# A minibinder against a Bacteroidota short-chain dehydrogenase

Target, possibly one domain of the enzyme: MIGGIEETVKDEVQASFDLNVFALLSVTRAVLPHMRKAMSGHIFNVSSAFGLISGADWGIYCATKFAVEGLSEALAQEVKPFHMHVTILEPGYFRTNFLTSGSVAVSANPVEAYTEIAELKRKHLTEIDGTQPGDPVKAARVIIATAALAEPPLRLLLGSDAVGYAKYKVSMLEESIKSNERISFSTDFD

Starting binder: RPREIVGIVLLSPGRSTDGPIDLDDVDPDEDLLIVALENPDDPGLVDLDIYNLDTGEFKRTQTMRI

Modelled complex:
């Protein structure tokens, strides 16, 4: 889903959450009884590098992927006693049909004042397709290899661009914590 | 067009097949790969494509309501 926050109407938001969050939750609830009884299994929830950091024109999409990050972190802790694993897949841009005009939803209600957002939409729809650095065959191989690990990671960034976005978010959070530490502690009871 | 993958599940069901997913025709020793995909016809549905993990043999699709 491409569109500014003001441009994405309720039905478009609902559709994005239905696919990225509620479908994932329904599948998770369906597999958990089987995995818990088996005392084994591995869930790979498909998030994104944009589940860690948001961007203009992608706010609703990023929000759904942030939700996947949050629910997956909680699930991993809950299922650990049952020898189950949860890995959050955090891909960057991959050479798939994800960003073609036929496979990516664009909000139907543009707001003309957002001229920079209109340019971002055009760039994603016309210039980025076919230039994505990620290889889906290599991603599949990495997922299979991760499943064989005795201690698989909670988070698996896929692609150098995803790593870059994650590093940037870490630096932003570290700077915010440092810069506001006195203010942040000032609300504690004495 | 490629369908969006929502999630991937590795499951070793063993002898117990009771639960929301129909595993009646699965060998107890069989490890499964389940790929959850968007349903192209109905956004209120999700498809589970079920494979044998070791051989890649497709078993079936189970469609479920979100």
């Amino acid at each position: 889903m491409i569109g500014g926050i003001e441009e994405t109407v309720k039905d478009e938001v609902q559709a994005s959450f239905d696919l990225n969050v509620f479908a994932l939750l329904s599948v998770t609830r369906a597999v958990l009884p089987h995995m818990r009884k088996a005392m084994s299994g591995h869930i790979f929830n498909v998030s994104s590098a944009f589940g860690l950091i948001s961007g203009a024109d992608w706010g609703i999409y990023c929000a759904t992927k942030f939700a996947v990050e949050g629910l997956s972190e909680a699930l991993a802790q809950e299922v650990k006693p049952f020898h189950m694993h949860v890995t959050i897949l955090e891909p960057g841009y991959f050479r798939t049909n994800f960003l073609t005009s036929g496979s990516v939803a664009v909000s139907a209600n543009p707001v003309e004042a957002y001229t920079e957002i209109a340019e971002l939409k055009r760039k994603h729809l016309t210039e980025i397709d076919g230039t994505q650095p990620g290889d889906p065959v290599k991603a599949a191989r990495v997922i299979i290899a991760t499943a064989a690990l005795a201690e698989p990671p909670l988070r698996l960034l896929l692609g150098s661009d995803a790593v870059g976005y994650a590093k940037y978010k870490v630096s932003m959070l570290e700077e915010s914590i440092k810069s506001n530490e006195r203010i942040s502690f000032s609300t504690d009871f004495d | 067009r490629p369908r969006e993958i929502v999630g991937i599940v590795l499951l070793s069901p063993g002898r117990s097949t009771d639960g929301p997913i129909d595993l009646d025709d699965v060998d107890p020793d069989e490890d499964l790969l389940i790929v959850a995909l968007e349903n192209p016809d109905d956004p209120g549905l999700v498809d589970l494509d079920i494979y044998n993990l070791d051989t890649g043999e497709f078993k079936r699709t189970q469609t479920m309501r979100i």

The site combines a target strand, H42 to V46, with a largely hydrophobic helical face running from L19 to M35. The binder's first strand pairs with the target strand, while its sheet and a long loop cover the helix. All structures and effects here are computed, and none has been checked in the laboratory.

Each trial mutates the baseline, the best design so far. Mutated residues always belong to the binder, and the residues they contact belong to the target.

## The paired strand

Trial 1 is L10→F/L11→Q. L10 pairs its backbone with target H42 and lies against H42, F44 and A147, while L11 touches H34 and M35. The predicted effect is negative. F10 keeps the pairing and reaches I143 and I144, but its packing on H42 goes, and Q11 retains only M35. A polar group may cover this patch less well than leucine, although either mutation could be responsible.

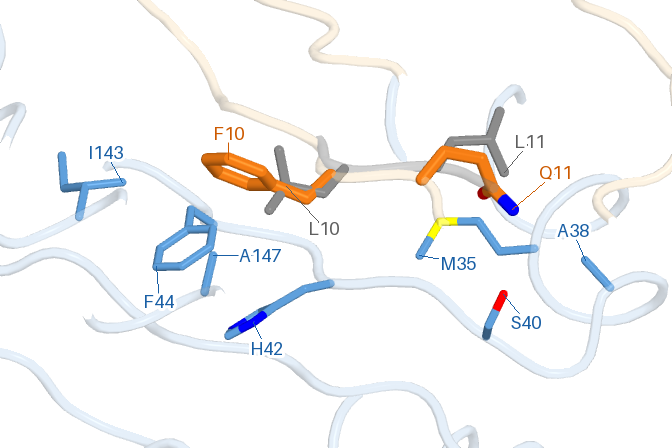
L10→F/L11→Q near target M35, H42, F44 and A147, with old side chains gray, new ones orange and target residues blue. These views use one predicted model apiece and draw its polar contacts as dashes; only those that persist from model to model count as bonds in the text.

Trial 2, I8→S/P13→K, changes a residue whose backbone pairs with target F44 and a proline that grazes A38. The variant is predicted to bind much more weakly. S8 hydrogen-bonds to N45 and K13 meets S40, but the backbone bonds to F44 and V46 disappear. Serine favors strands less than isoleucine does, so the pairing probably frays.

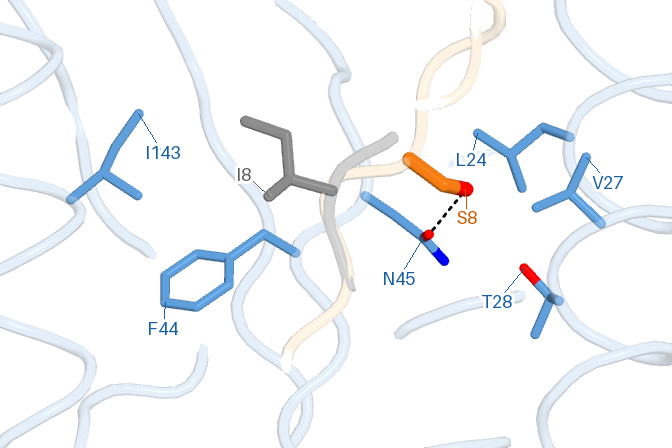
I8→S beside target F44, N45 and I143.

Trial 3 makes V6→W/I21→L. V6 sits on target A23 and L24 and pairs with V46; I21 covers A30, V31 and H34. The pair is predicted to be harmful. L21 preserves those contacts, while W6 keeps its pairing, bonds to the L19 backbone and trades L24 for L19. Binder L11 also leaves target H34. The indole may be too bulky, though the contacts give no clear cause.

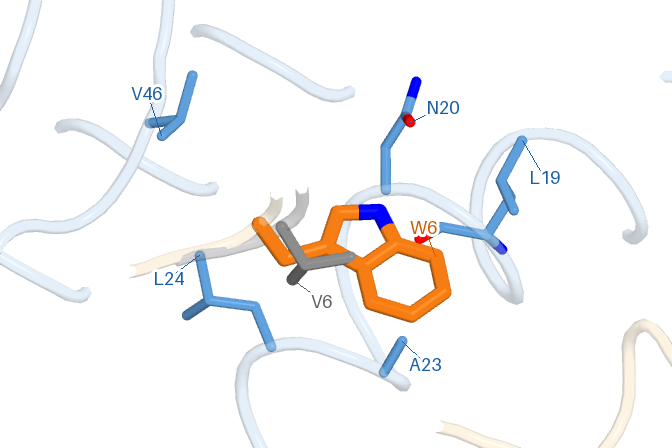
V6→W among target L19, A23, L24 and V46.

## The loop over the helix

In trial 4, D18→P/P20→D, the original D18 makes a backbone hydrogen bond to target K37, and P20 rests on A30 and P33. A much weaker binder is expected. P18 makes no lasting contact, D20 only brushes A30, and binder I21 loses V31 and its bond to H34. Moving the proline likely reshapes the loop.

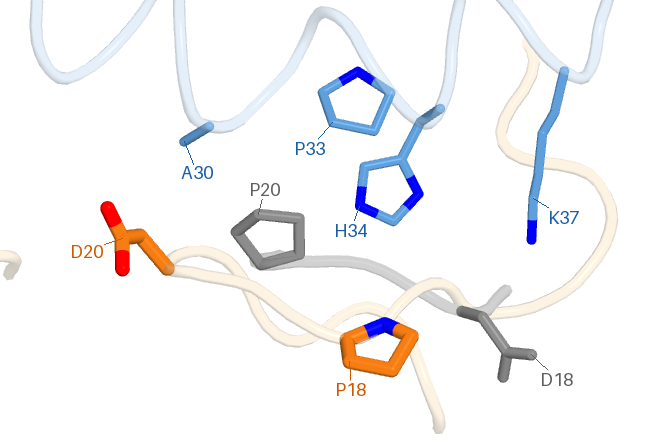
D18→P/P20→D near target A30, P33, H34 and K37.

Trial 5, R1→H/P20→H, alters the same proline along with a terminal residue that has no stable contact. The predicted effect is strongly negative. H1 stays free and H20 scarcely reaches P33, while binder V6 and I21 both lose packing. Proline's compact, rigid ring may be what seats the loop.

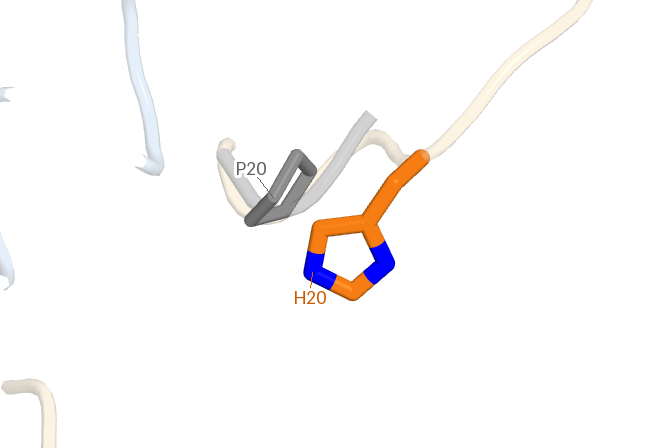
P20→H, with the old binder laid onto the new pose and no target residue close enough to draw.

Trial 6 combines T17→P/P20→D; T17 only skims target H34. This design is predicted to bind more weakly. P17 makes no steady contact, D20 keeps A30 but not P33, and binder D18 loses its bond to K37. All three replacements of P20 weaken the packing on P33, which suggests that it matters, although none was made alone.

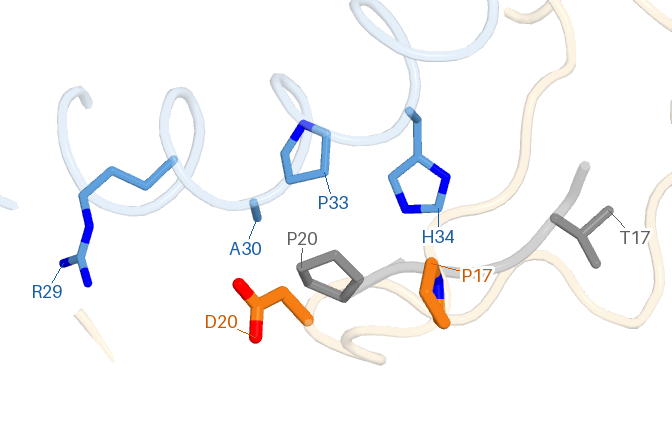
T17→P/P20→D by target A30, P33 and H34.

## The sheet and its central strand positions

Trial 7 is G7→Q/S16→A. G7 hardly meets target F44 and V46, and S16 is just within reach of K37. The change is predicted to be helpful, and both mutations enter the baseline. A16 has no stable contact, but Q7 lies against V27 and I43 and hydrogen-bonds to T28, N45 and the L24 backbone. Glutamine seems to fill the space between target helix and strand while satisfying the polar groups there.

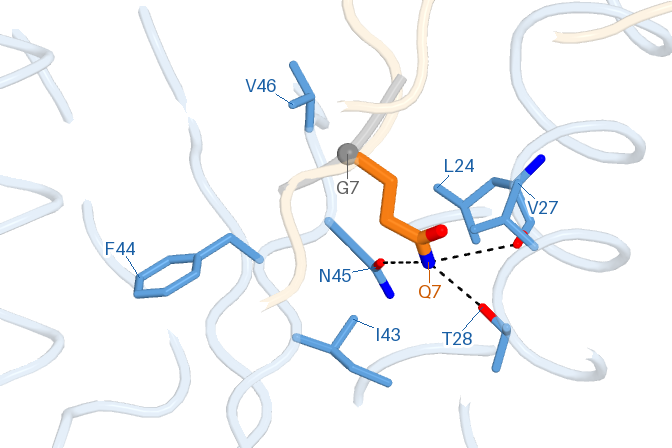
G7→Q among target L24, V27, T28, I43 and N45.

Trial 8 introduces M64→A/R65→K. M64 spans target S26, V27 and A30, whereas R65 only grazes S26. The result is expected to be a weaker binder. K65 behaves like the arginine, but A64 falls short of the helix, and binder V46 loses target V27. Lost hydrophobic cover is the likely cost.

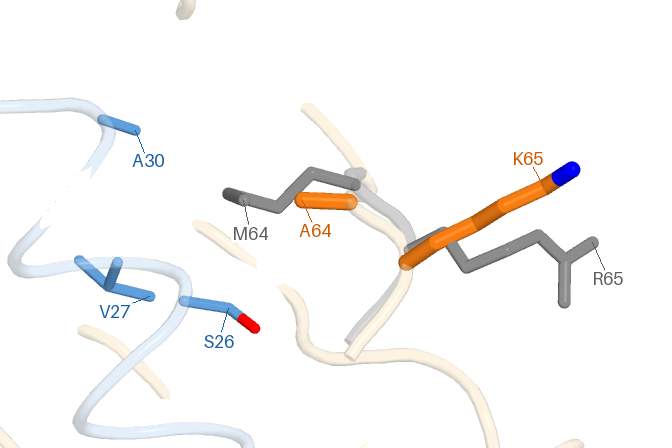
M64→A/R65→K opposite target S26, V27 and A30.

Trial 9, I5→K/L48→F, replaces side chains resting on target F98 and V27, respectively. It is predicted to be very harmful. No reliable binding pose emerges, so contacts cannot explain the result. A charge beside F98 or a ring crowding V27 could each contribute.

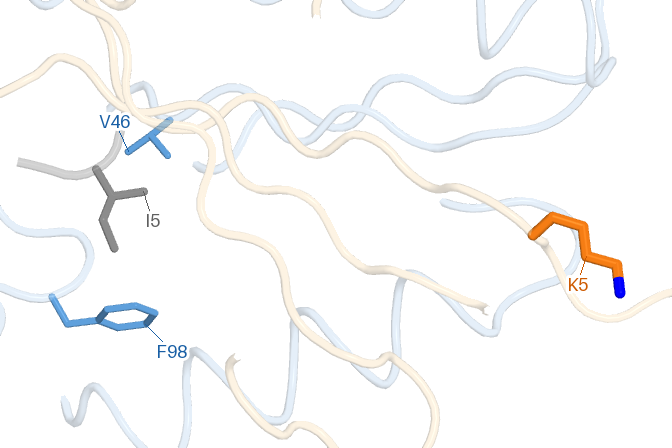
I5→K near target V46 and F98, with the variant laid onto the earlier design's pose.

Trial 10 makes Q7→L/E38→A, changing the glutamine bonded to target L24, T28 and N45 and a glutamate lying on L19. Binding is predicted to be far weaker. The binder shifts, leaving L7 only marginally against F44 and A38 against L19, and the pairing with target V46 breaks. Leucine cannot make glutamine's side-chain hydrogen bonds, which may have fixed the pose.

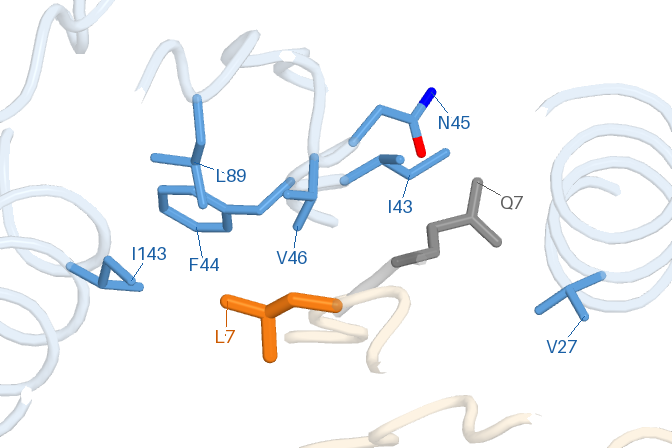
Q7→L near target V27, I43, F44 and N45.

Trial 11, Q7→L/M64→V, changes that glutamine together with the methionine covering target S26, V27 and A30. The predicted effect is again strongly negative. The pose moves, L7 keeps only V27, and V64 has no lasting contact. As with alanine, position 64 appears to lack reach.

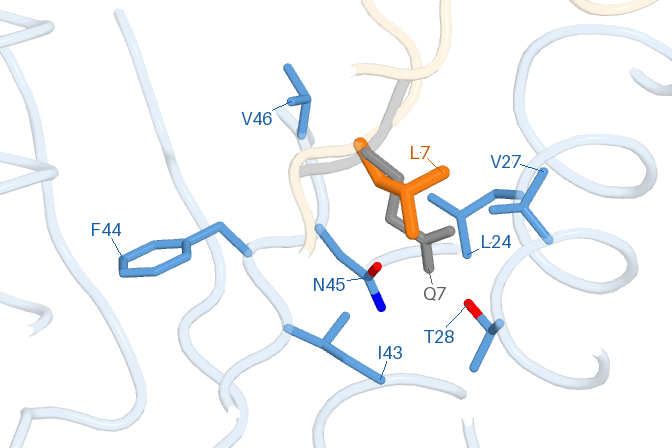
Q7→L with target L24, V27, T28 and N45.

Trial 12 is I5→P/L10→Y, where I5 touches target F98, and L10 touches H42 and F44. The pair is predicted to be harmless but brings no gain, so the baseline stands. P5 leaves F98, and binder P2 and E4 lose their contacts. Y10 keeps the strand pairing and lies on F44 and A147, while binder L11 and A16 engage H34. Gains may offset losses, and an aromatic ring at position 10 seems tolerable.

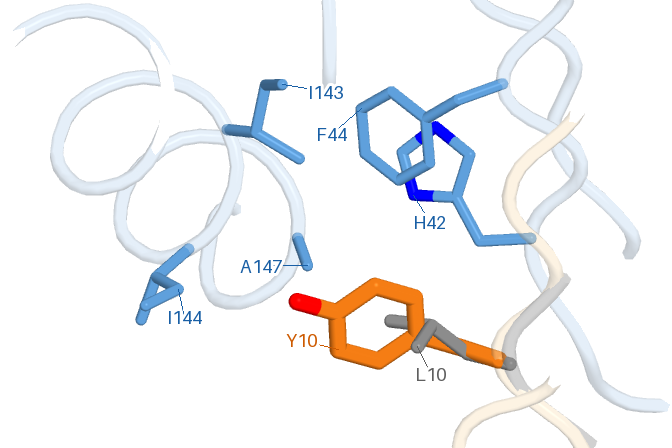
L10→Y beside target H42, F44 and A147.

Trial 13, E4→R/Q7→L, swaps the glutamate against target L19 and the glutamine between helix and strand. The variant is expected to be a far weaker binder. It has no dependable pose from which to read contacts. Q7→L has now accompanied large losses with three different partners, which implicates the missing amide without isolating it.

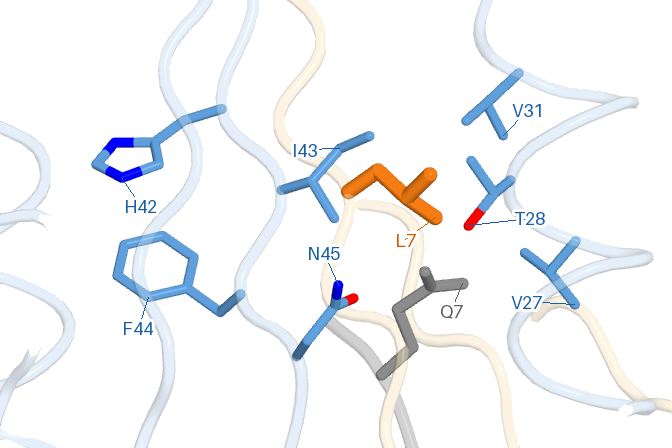
Q7→L near target T28, I43 and N45, with the variant laid onto the earlier design's pose.

## The rim of the interface

Trial 14 brings L10→I/G14→P. L10 pairs with target H42 and contacts H42 and F44; G14 has no steady partner. The design is predicted to bind more tightly and becomes the baseline. I10 keeps the backbone bond but not the packing. P14 settles on K37 and A38, and binder L11, R15 and A16 gain contacts with H34, K37 and P33, respectively. Proline may order the loop, and isoleucine may favor the strand.

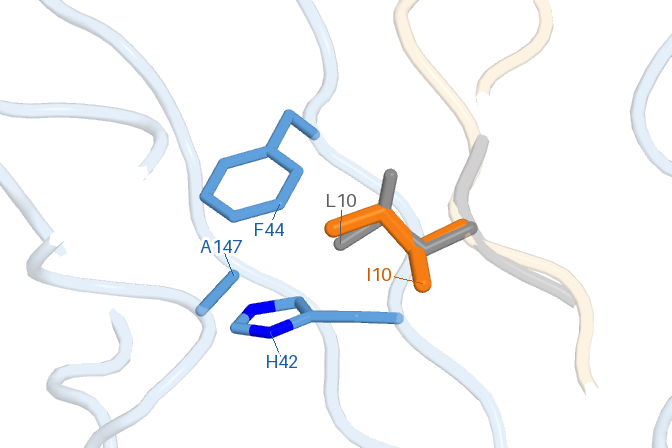
L10→I next to target H42, F44 and A147.

Trial 15 is E4→Q/R15→Y. E4 lies on target L19, while R15 rests on H34 and bonds through its backbone to K37. The predicted effect is positive, and both mutations are carried forward. Q4 keeps L19 and adds a hydrogen bond to N20. Y15 stays on H34 and gives up the K37 bond, while binder A16 gains a backbone-to-backbone bond with H34. The new hydrogen bonds plausibly outweigh the losses, which include the bond from binder Q7 to target L24.

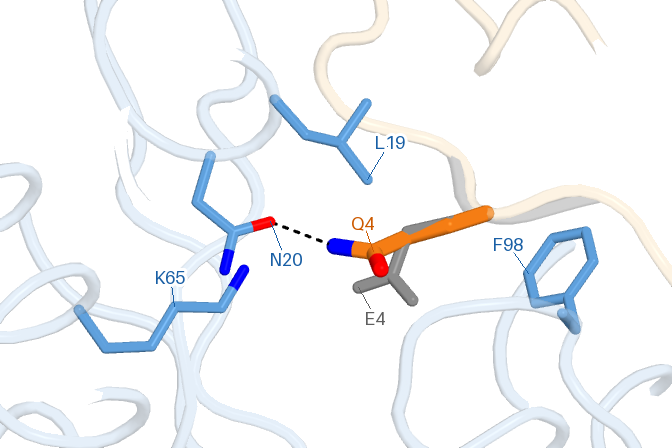
E4→Q near target L19, N20, K65 and F98.

Trial 16, P14→A/I66→L, alters the proline on target A38 and the terminal isoleucine on F22 and A23. It is predicted to be harmful. A14 makes no stable contact, binder A16 loses its backbone-to-backbone bond with H34, and L66 exchanges F22 for D18. A looser loop and poorer cover of F22 could both play a part.

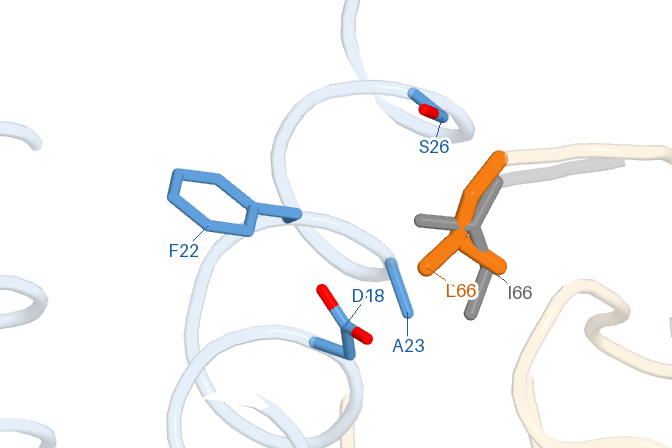
I66→L by target D18, F22 and A23.

## What the target wants

The best design comes from trial 15. It carries E4→Q/G7→Q/L10→I/G14→P/R15→Y/S16→A and is predicted to bind much more tightly than the start.

Its sequence: RPRQIVQIVILSPPYATDGPIDLDDVDPDEDLLIVALENPDDPGLVDLDIYNLDTGEFKRTQTMRI

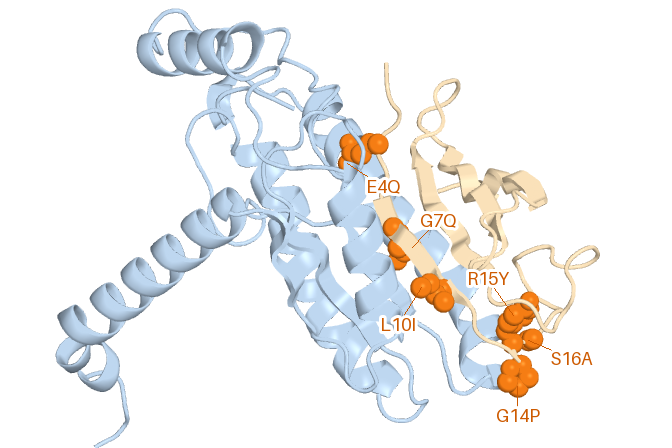
The whole final complex, with the target pale blue, the binder pale orange and side chains that differ from the start as orange spheres.

Because mutations came in pairs, preferences at single positions are inferences. The predictions favor an intact strand, with binder V6, I8 and I10 pairing with target V46, F44 and H42. Position 10 has some latitude in hydrophobic size. Binder position 7 favors glutamine, bonding to target T28 and N45, and a glutamine at position 4 can reach target N20.

Over the helix, the predictions favor hydrophobic cover: binder V9 and L11 near target M35, L48 and the long M64 on V27, and I66 on F22. The binder's loop does best with prolines at 14 and 20, and with Y15, A16 and I21 gathered around target H34.

They disfavor leucine at binder position 7, serine at 8, short side chains at 64 and loss of either loop proline. Extra bulk at 6 or 48 and a polar residue at 11 also appear only in designs predicted to bind more weakly.